The starting design was a nanobody set against a largely helical surface of its target, an anti-sigma factor antagonist from Cyanobacteriota. All structures and binding effects described here were predicted by computation, not measured in the laboratory.

Target: MNLTMNFQVTVNIDNEIAAIYLSGELTSNTFSEFQEVIEQVSDVNIQKLYLHMEKLTYMSSAGLRVIIFAKQKMGSQVDIYIIGASEMITDTLKKTGFHHSVILQDSI

Starting nanobody: QVQLQESGGGLVQPGGSLRLSCAASGSIEGILANGWYRQPPGKQREWVATINLLGITVYADSVKGRFAISRDNAKNTVYLQMNDLKPEDTAVYYCNAYVDDESSWGQGTQVTVSS

The two are predicted to dock like this:
């Protein structure tokens, strides 16, 4: 039982577009739920992956590793969008150069 | 707890080349990205280049085409190959590792390009 938080991940896949919605805190205690969804999505032929972070209040390096895993698994054929990420999260992506591997947007 | 040690700095003529090395030790398995930064005399530290866990390299516009960052996983060492050096490249060069939501820094190595 995870006693530390209200982290939630949901996914919708339609017509080669996957949208993943993240809320709460994405940490070393919660990242595996996000990773399971990424694995599920990677078994489907998609062209675009949207990671909605408008309700994500925190992301640790464990969460970033899942995004890296997604990029590695899906390759250059899939565009990965990060929607509505906080300044803290976007700063982390920029520090690590991963902002060149994804598309940062405030909204769709 | 990652320790970083730079080497390879020195005095070089304009148009010359140097290769900087950054050896990493400690808890290195968690490193997501490595980078080089520099601090010119009397100026703020500025970003130079990054290589991340995916092997993607990114460069500042001022060094693009002249500098190359690379990594040797067997030696846990990151390199900065600096070619066609210019007086404005004179700076203390710092290597950096981003791990566990923190940056680790080396102590720096001086590069001087004499005109």
């Amino acid at each position: 039982m995870n006693l530390t938080m209200n982290f939630q991940v949901t996914v919708n896949i339609d017509n080669e577009i996957a949208a993943i919605y993240l809320s709460g805190e994405l940490t070393s205690n919660t990242f595996s739920e996000f990773q399971e969804v990424i694995e599920q999505v990677s078994d489907v032929n998609i062209q675009k992956l949207y990671l909605h972070m408008e309700k994500l209040t925190y992301m640790s390096s464990a969460g970033l590793r899942v995004i890296i895993f997604a990029k590695q698994k899906m390759g250059s054929q899939v565009d990965i969008y990060i929607i509505g990420a906080s300044e803290m999260i976007t700063d982390t992506l920029k520090k690590t150069g991963f902002h060149h591997s994804v598309i940062l947007q405030d909204s769709i | 707890q990652v320790q970083l040690q730079e080497s390879g700095g020195g005095l070089v003529q304009p148009g010359g080349s140097l290769r900087l090395s950054c050896a990493a030790s400690g808890s290195i398995e968690g490193i997501l990205a490595n980078g080089w930064y520099r601090q010119p005399p009397g100026k703020q530290r500025e970003w130079v280049a990054t290589i991340n866990l995916l092997g993607i390299t990114v460069y500042a516009d001022s060094v693009k085409g002249r500098f190359a960052i690379s990594r040797d996983n067997a030696k846990n060492t990151v390199y900065l190959q600096m070619n066609d050096l210019k007086p404005e490249d004179t700076a203390v060069y710092y290597c950096n590792a981003y791990v566990d939501d923190e940056s680790s820094w080396g102590q720096g190595t001086q590069v001087t390009v004499s005109s």

Numbering runs sequentially along each chain, without an antibody scheme. In the nanobody's CDR1, L32 rested against target S61, L64 and R65, and A33 against target T96. In CDR2, N52 met target F98, L53 met target I68, L54 lay among target I68, K71, Q72 and F98, and V58 touched target H100. In CDR3, Y98 covered target T92 and T96, while D101 lay against target S60 and S61, hydrogen-bonding to the latter's backbone.

Every change was made in the nanobody, and each candidate was built from and compared with the running best, initially this design.

## Candidate 1

L53F+I56L sharply decreased predicted affinity. In CDR2, L53 had touched target I68, and I56 had only grazed target S101. Both replacements kept a hydrophobic character while altering shape, but no reliable binding pose emerged, leaving the cause unclear.

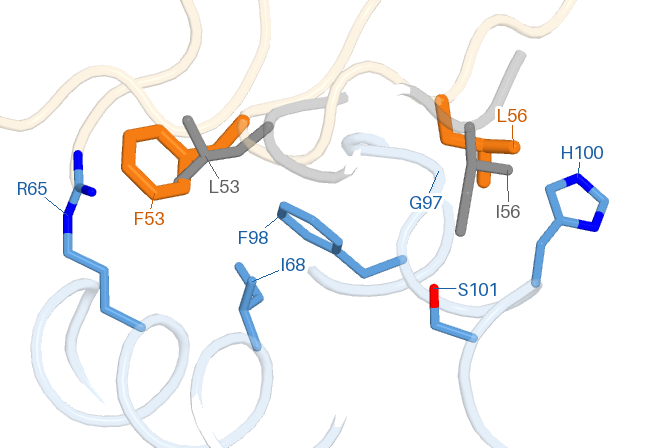
L53F+I56L near target R65, I68, F98 and S101, with old side chains in gray, new ones in orange and target residues in blue. Throughout, dashed lines are the polar contacts of just the one model drawn; the text follows the consensus of the predictions, so the two can differ.

## Candidate 2

With N52D+L53S, predicted binding was greatly reduced. The model could not place this nanobody with confidence. A charge beside target F98 and the loss of a hydrophobic partner for target I68 could each have been costly.

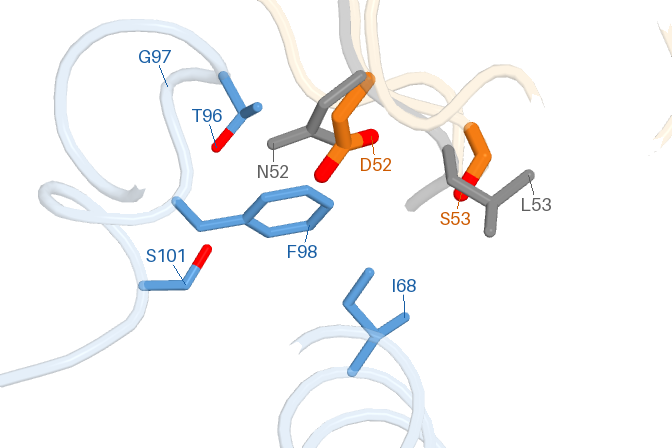
N52D+L53S, laid onto the earlier design's pose, near target I68, T96 and F98.

## Candidate 3

A33I+L54N was predicted to destabilize the complex severely. It enlarged the side chain facing target T96 and put a polar amide where leucine had met target I68, K71, Q72 and F98. Without a dependable pose, neither effect could be traced.

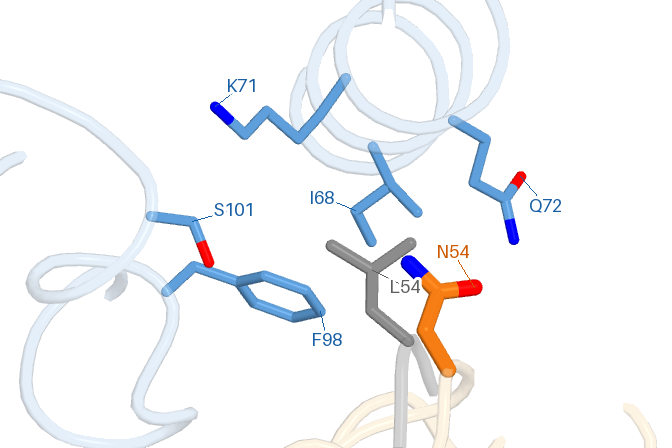
L54N, laid onto the earlier design's pose, near target I68, K71, Q72 and F98.

## Candidate 4

A33L+N52Y+D101N left predicted binding about unchanged. The nanobody shifted, and its large Y52 reached beyond target F98 to I68, K71 and Q72, also hydrogen-bonding to target S101. Framework Y37 and W47 met target H100, and the backbone of L53 bonded to target Q72.

Losses apparently offset these gains. Nanobody L33 and N101 only brushed target T96 and S61, respectively, L32 left target S61 and L64, and L53 left target I68. The starting design remained the running best.

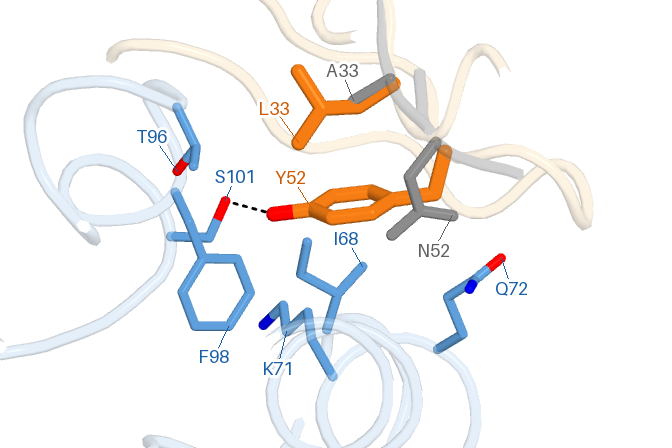
N52Y+A33L near target I68, K71, Q72, F98 and S101, with the old nanobody laid onto the new pose.

## Candidate 5

Predicted affinity fell steeply with N52F+I56E+D101Y. These changes put an aromatic ring near target F98, added a charge to CDR2, and replaced the aspartate beside target S60 and S61 with a bulky tyrosine. The pose was too uncertain to single out a cause.

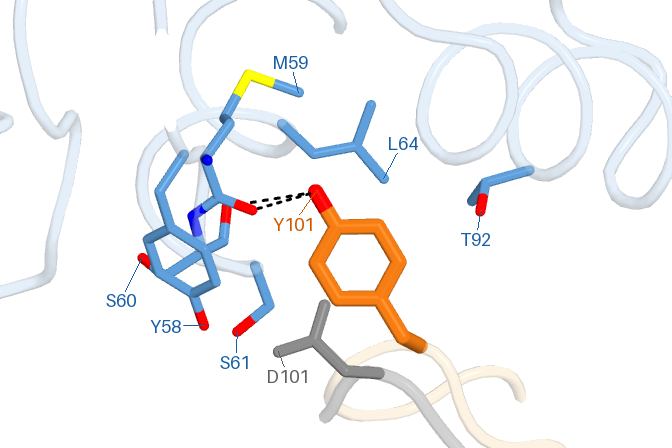
D101Y near target Y58, S60, S61 and L64.

## Candidate 6

N52T+L53F+S103L greatly increased predicted affinity. In a shifted pose, nanobody T52 touched target I68 as well as F98, and F53 spread from target I68 to R65. In CDR3, L103 lay against target K95, where serine had made no lasting contact. Arginine and lysine have long hydrocarbon stems, which plausibly suited these nonpolar partners.

Framework W47 also met target G97 and H100, and nanobody T50 bonded to the backbone of target T96, although L54 lost target F98 and Y98 lost target T92. No single change could be credited, and L53F had fared very differently alongside I56L. All three were carried forward in the new running best.

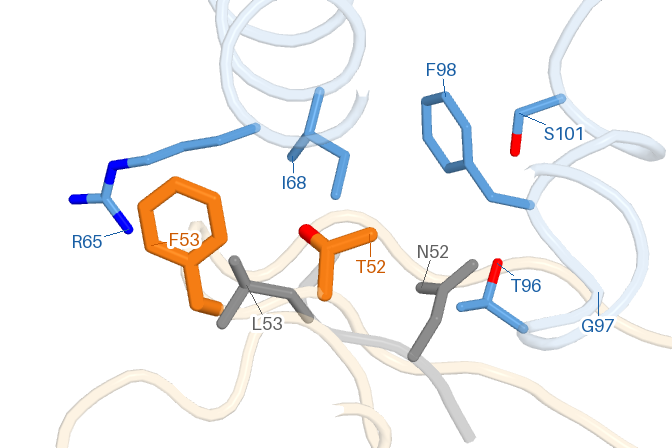
N52T+L53F near target R65, I68 and F98.

## Candidate 7

A33I+L54N, made on this new background, improved predicted binding. Alanine had reached only target T96, whereas I33 also met the hydrophobic target residues I68 and F98. Nanobody L54 had been lying against target I68, F69 and Q72. Its replacement, N54, hydrogen-bonded to the backbone of target I68 and used both side chain and backbone to bond to target Q72.

Nanobody Y98 regained target T92, while W47 left target G97, T50 lost its bond to target T96, and D101 packed less against target S61. The same pair had been strongly unfavorable in candidate 3, so its value depended on the surrounding changes, perhaps through the shifted pose. Both joined the running best.

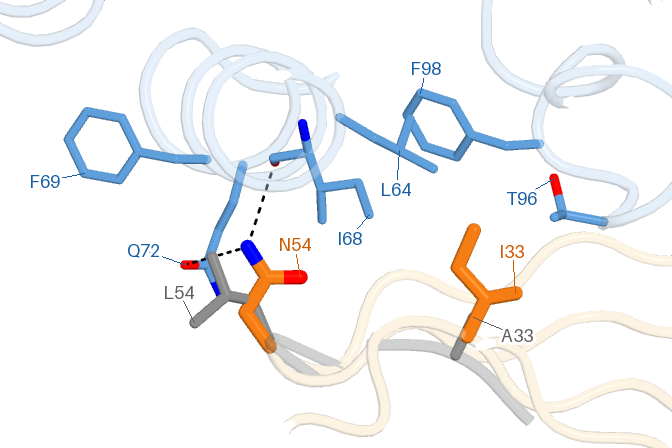
L54N+A33I near target I68, F69, Q72, T96 and F98.

## Candidate 8

I33L+N96Q+L103Q reduced predicted binding by a wide margin. Nanobody L33 kept target T96 but lost I68 and F98, suggesting that isoleucine's branching mattered as well as its size. In CDR3, Q96 remained marginal, and Q103 added a hydrogen bond to the backbone of target K95. Nanobody W47, T50 and D101 recovered the contacts lost in candidate 7, and Y98 again left target T92. The added hydrogen bonds evidently did not compensate.

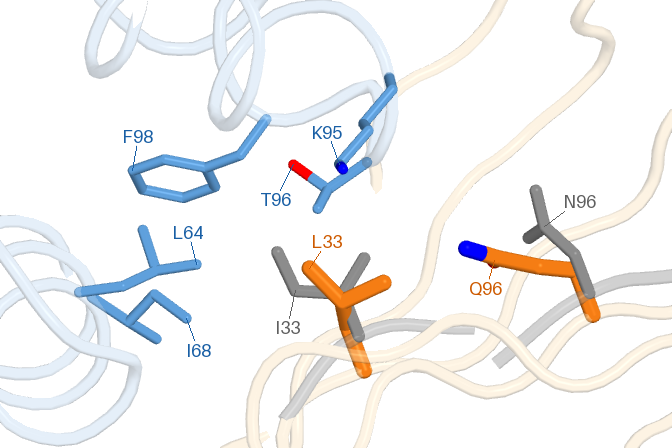
I33L+N96Q near target I68, K95, T96 and F98.

## Candidate 9

Predicted binding was essentially unaffected by F53Y+V58S. Nanobody Y53 covered target R65 and I68 as phenylalanine had, consistent with the ring being the useful feature. Nanobody S58 traded valine's contact with target H100 for a hydrogen bond to target S101. Neither change was kept.

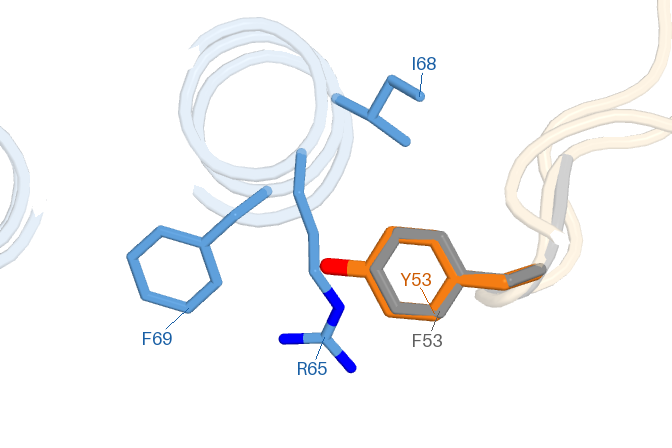
F53Y near target R65, I68 and F69.

## Candidate 10

N54H+D101N was predicted to destabilize the complex. Nanobody H54 still touched target Q72 but lost asparagine's hydrogen bonds to it and to the backbone of target I68. Nanobody N101 preserved aspartate's contacts with target S60 and S61, making the histidine the likelier cause.

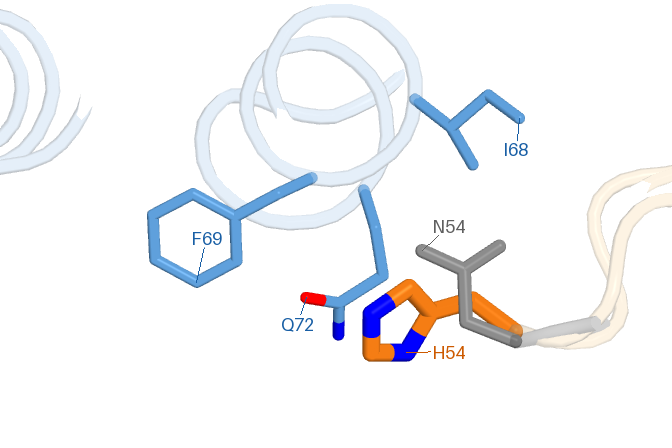
N54H near target I68, F69 and Q72.

## Candidate 11

A large decrease in predicted affinity followed T50D+D101Q+L103T. Nanobody D50 pressed a charge against target G97, which threonine had barely reached. Q101 made backbone hydrogen bonds to target S61 and K95 but left target S60, and the shorter T103 nearly lost target K95. Any of these could have contributed.

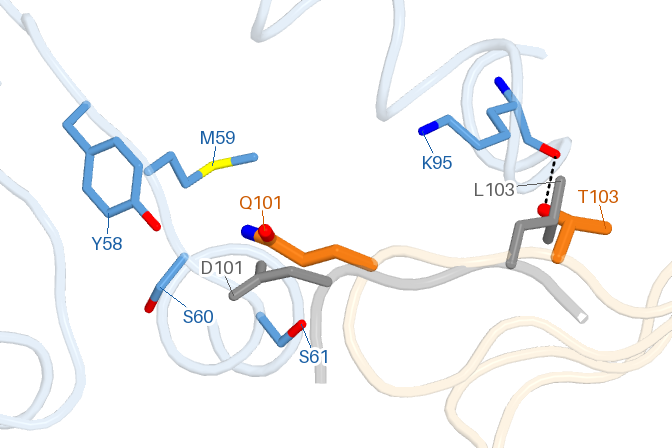
D101Q+L103T near target S60, S61 and K95.

## Candidate 12

For T52V+D101Q, predicted binding was much reduced. Nanobody V52 touched target I68 and F98 as threonine had, but lacked its hydroxyl. The longer Q101 left target S60 and bonded to target Y58, retaining a backbone bond with target S61. Elsewhere, nanobody L32 lost target S61, and N54 lost its bond to target I68 and its backbone bond to target Q72. The changes seem to have unsettled the fit beyond their own positions.

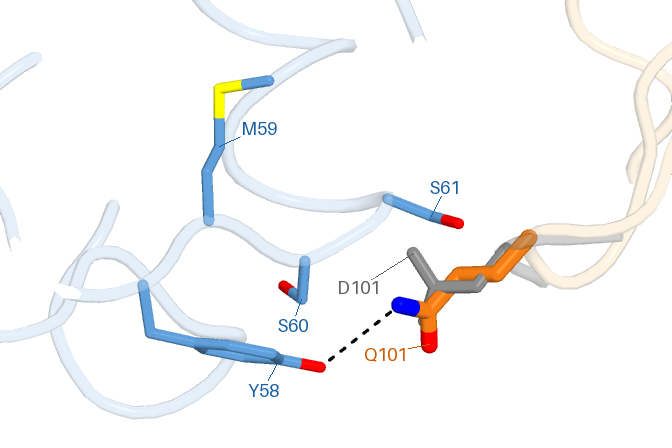
D101Q near target Y58, S60 and S61.

## Candidate 13

I56E+D101N made little difference to predicted affinity. Nanobody I56 had lain against target K71 and Q72, whereas E56 kept only the lysine, whose positive charge may have made glutamate acceptable. Nanobody N101 lost target S60 but kept the bond to the backbone of target S61, suggesting that a negative charge was dispensable there. The running best stood.

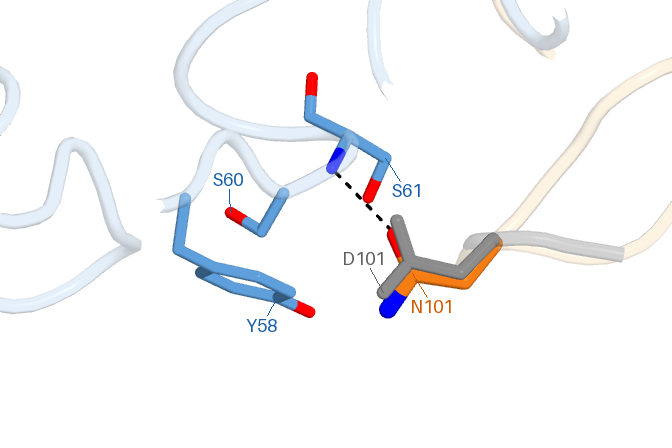
D101N near target Y58, S60 and S61.

## Candidate 14

I56Y+Y98K+D101Y was predicted to destabilize the complex greatly. Tyrosines replaced smaller residues beside target K71 and S61, and a flexible, charged lysine replaced the ring covering target L64, T92 and T96. No credible pose was found, so crowding and lost packing remained only possible explanations.

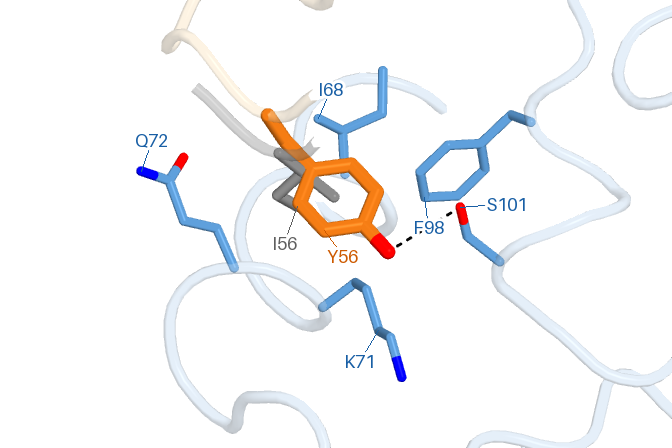
I56Y near target I68, K71, Q72 and F98.

## Candidate 15

With L32Q+I33V, predicted affinity decreased sharply. Polar Q32 kept target R65 but lost S61 and L64, and the smaller V33 kept target T96 but lost I68 and F98. Both changes withdrew CDR1 from hydrophobic target residues, which probably explained the result.

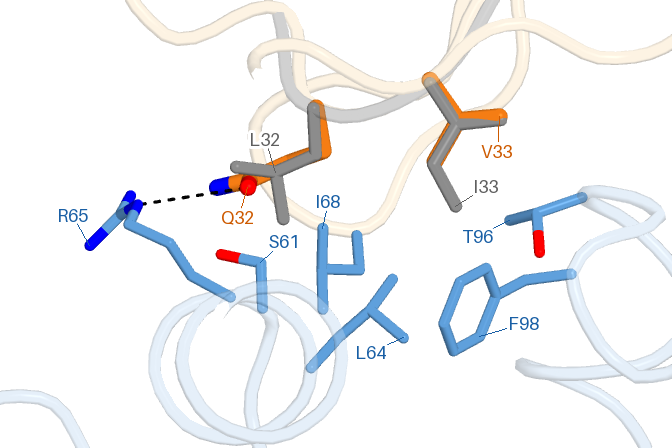
L32Q+I33V near target S61, L64, R65, I68, T96 and F98.

## Candidate 16

T50S+N96K+D101K strongly reduced predicted binding. Nanobody S50 stayed marginal, as threonine had been, and K96 gained a bond to the backbone of target K95. Nanobody K101 bonded to target Y58 but abandoned target S60 and S61. That loss may have been responsible, as may the added positive charge near target K95.

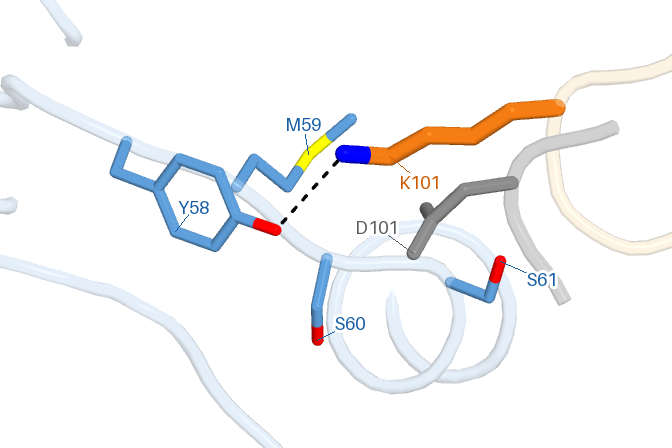
D101K near target Y58, S60 and S61.

## The final design

The best design overall was candidate 7, carrying A33I+N52T+L53F+L54N+S103L. Its interface was modelled with confidence, and its predicted binding was greatly improved over the start.

Final nanobody: QVQLQESGGGLVQPGGSLRLSCAASGSIEGILINGWYRQPPGKQREWVATITFNGITVYADSVKGRFAISRDNAKNTVYLQMNDLKPEDTAVYYCNAYVDDELSWGQGTQVTVSS

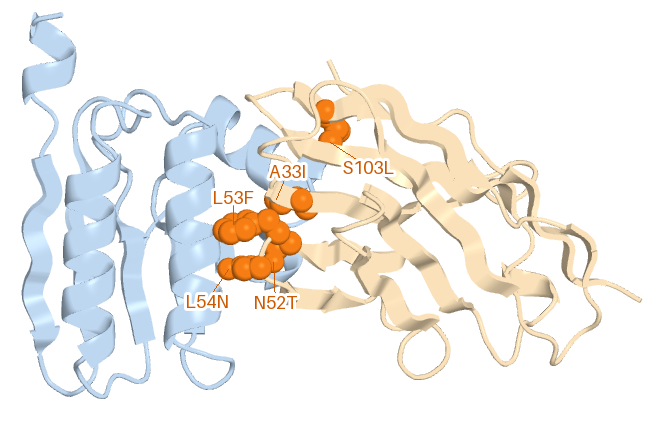
The final complex, with the target in pale blue, the nanobody in pale orange and side chains that differ from the start as orange spheres.

## What the target wants from a binder

The predictions favored close nonpolar packing over target L64, I68, T96 and F98. On the nanobody, this meant leucine at 32, isoleucine at 33, threonine at 52 and tyrosine at 98, with phenylalanine or tyrosine at 53 spanning target R65 and I68. Leucine at 103 covered target K95, and W47 and V58 met target H100.

The favored polar residues were short. In the final pose, nanobody N54 bonded to target Q72 and the backbone of I68, while aspartate or asparagine at 101 reached the backbone of target S61. Nanobody positions 56 and 58 appeared more tolerant, accepting glutamate and serine, respectively.

The predictions argued against leucine or valine replacing nanobody I33, polar residues at 32 or 103, histidine at 54, and glutamine, lysine or tyrosine at 101. Because changes always came in groups, these preferences remain inferences. Above all, the predictions did not favor gaining a hydrogen bond at the expense of established packing.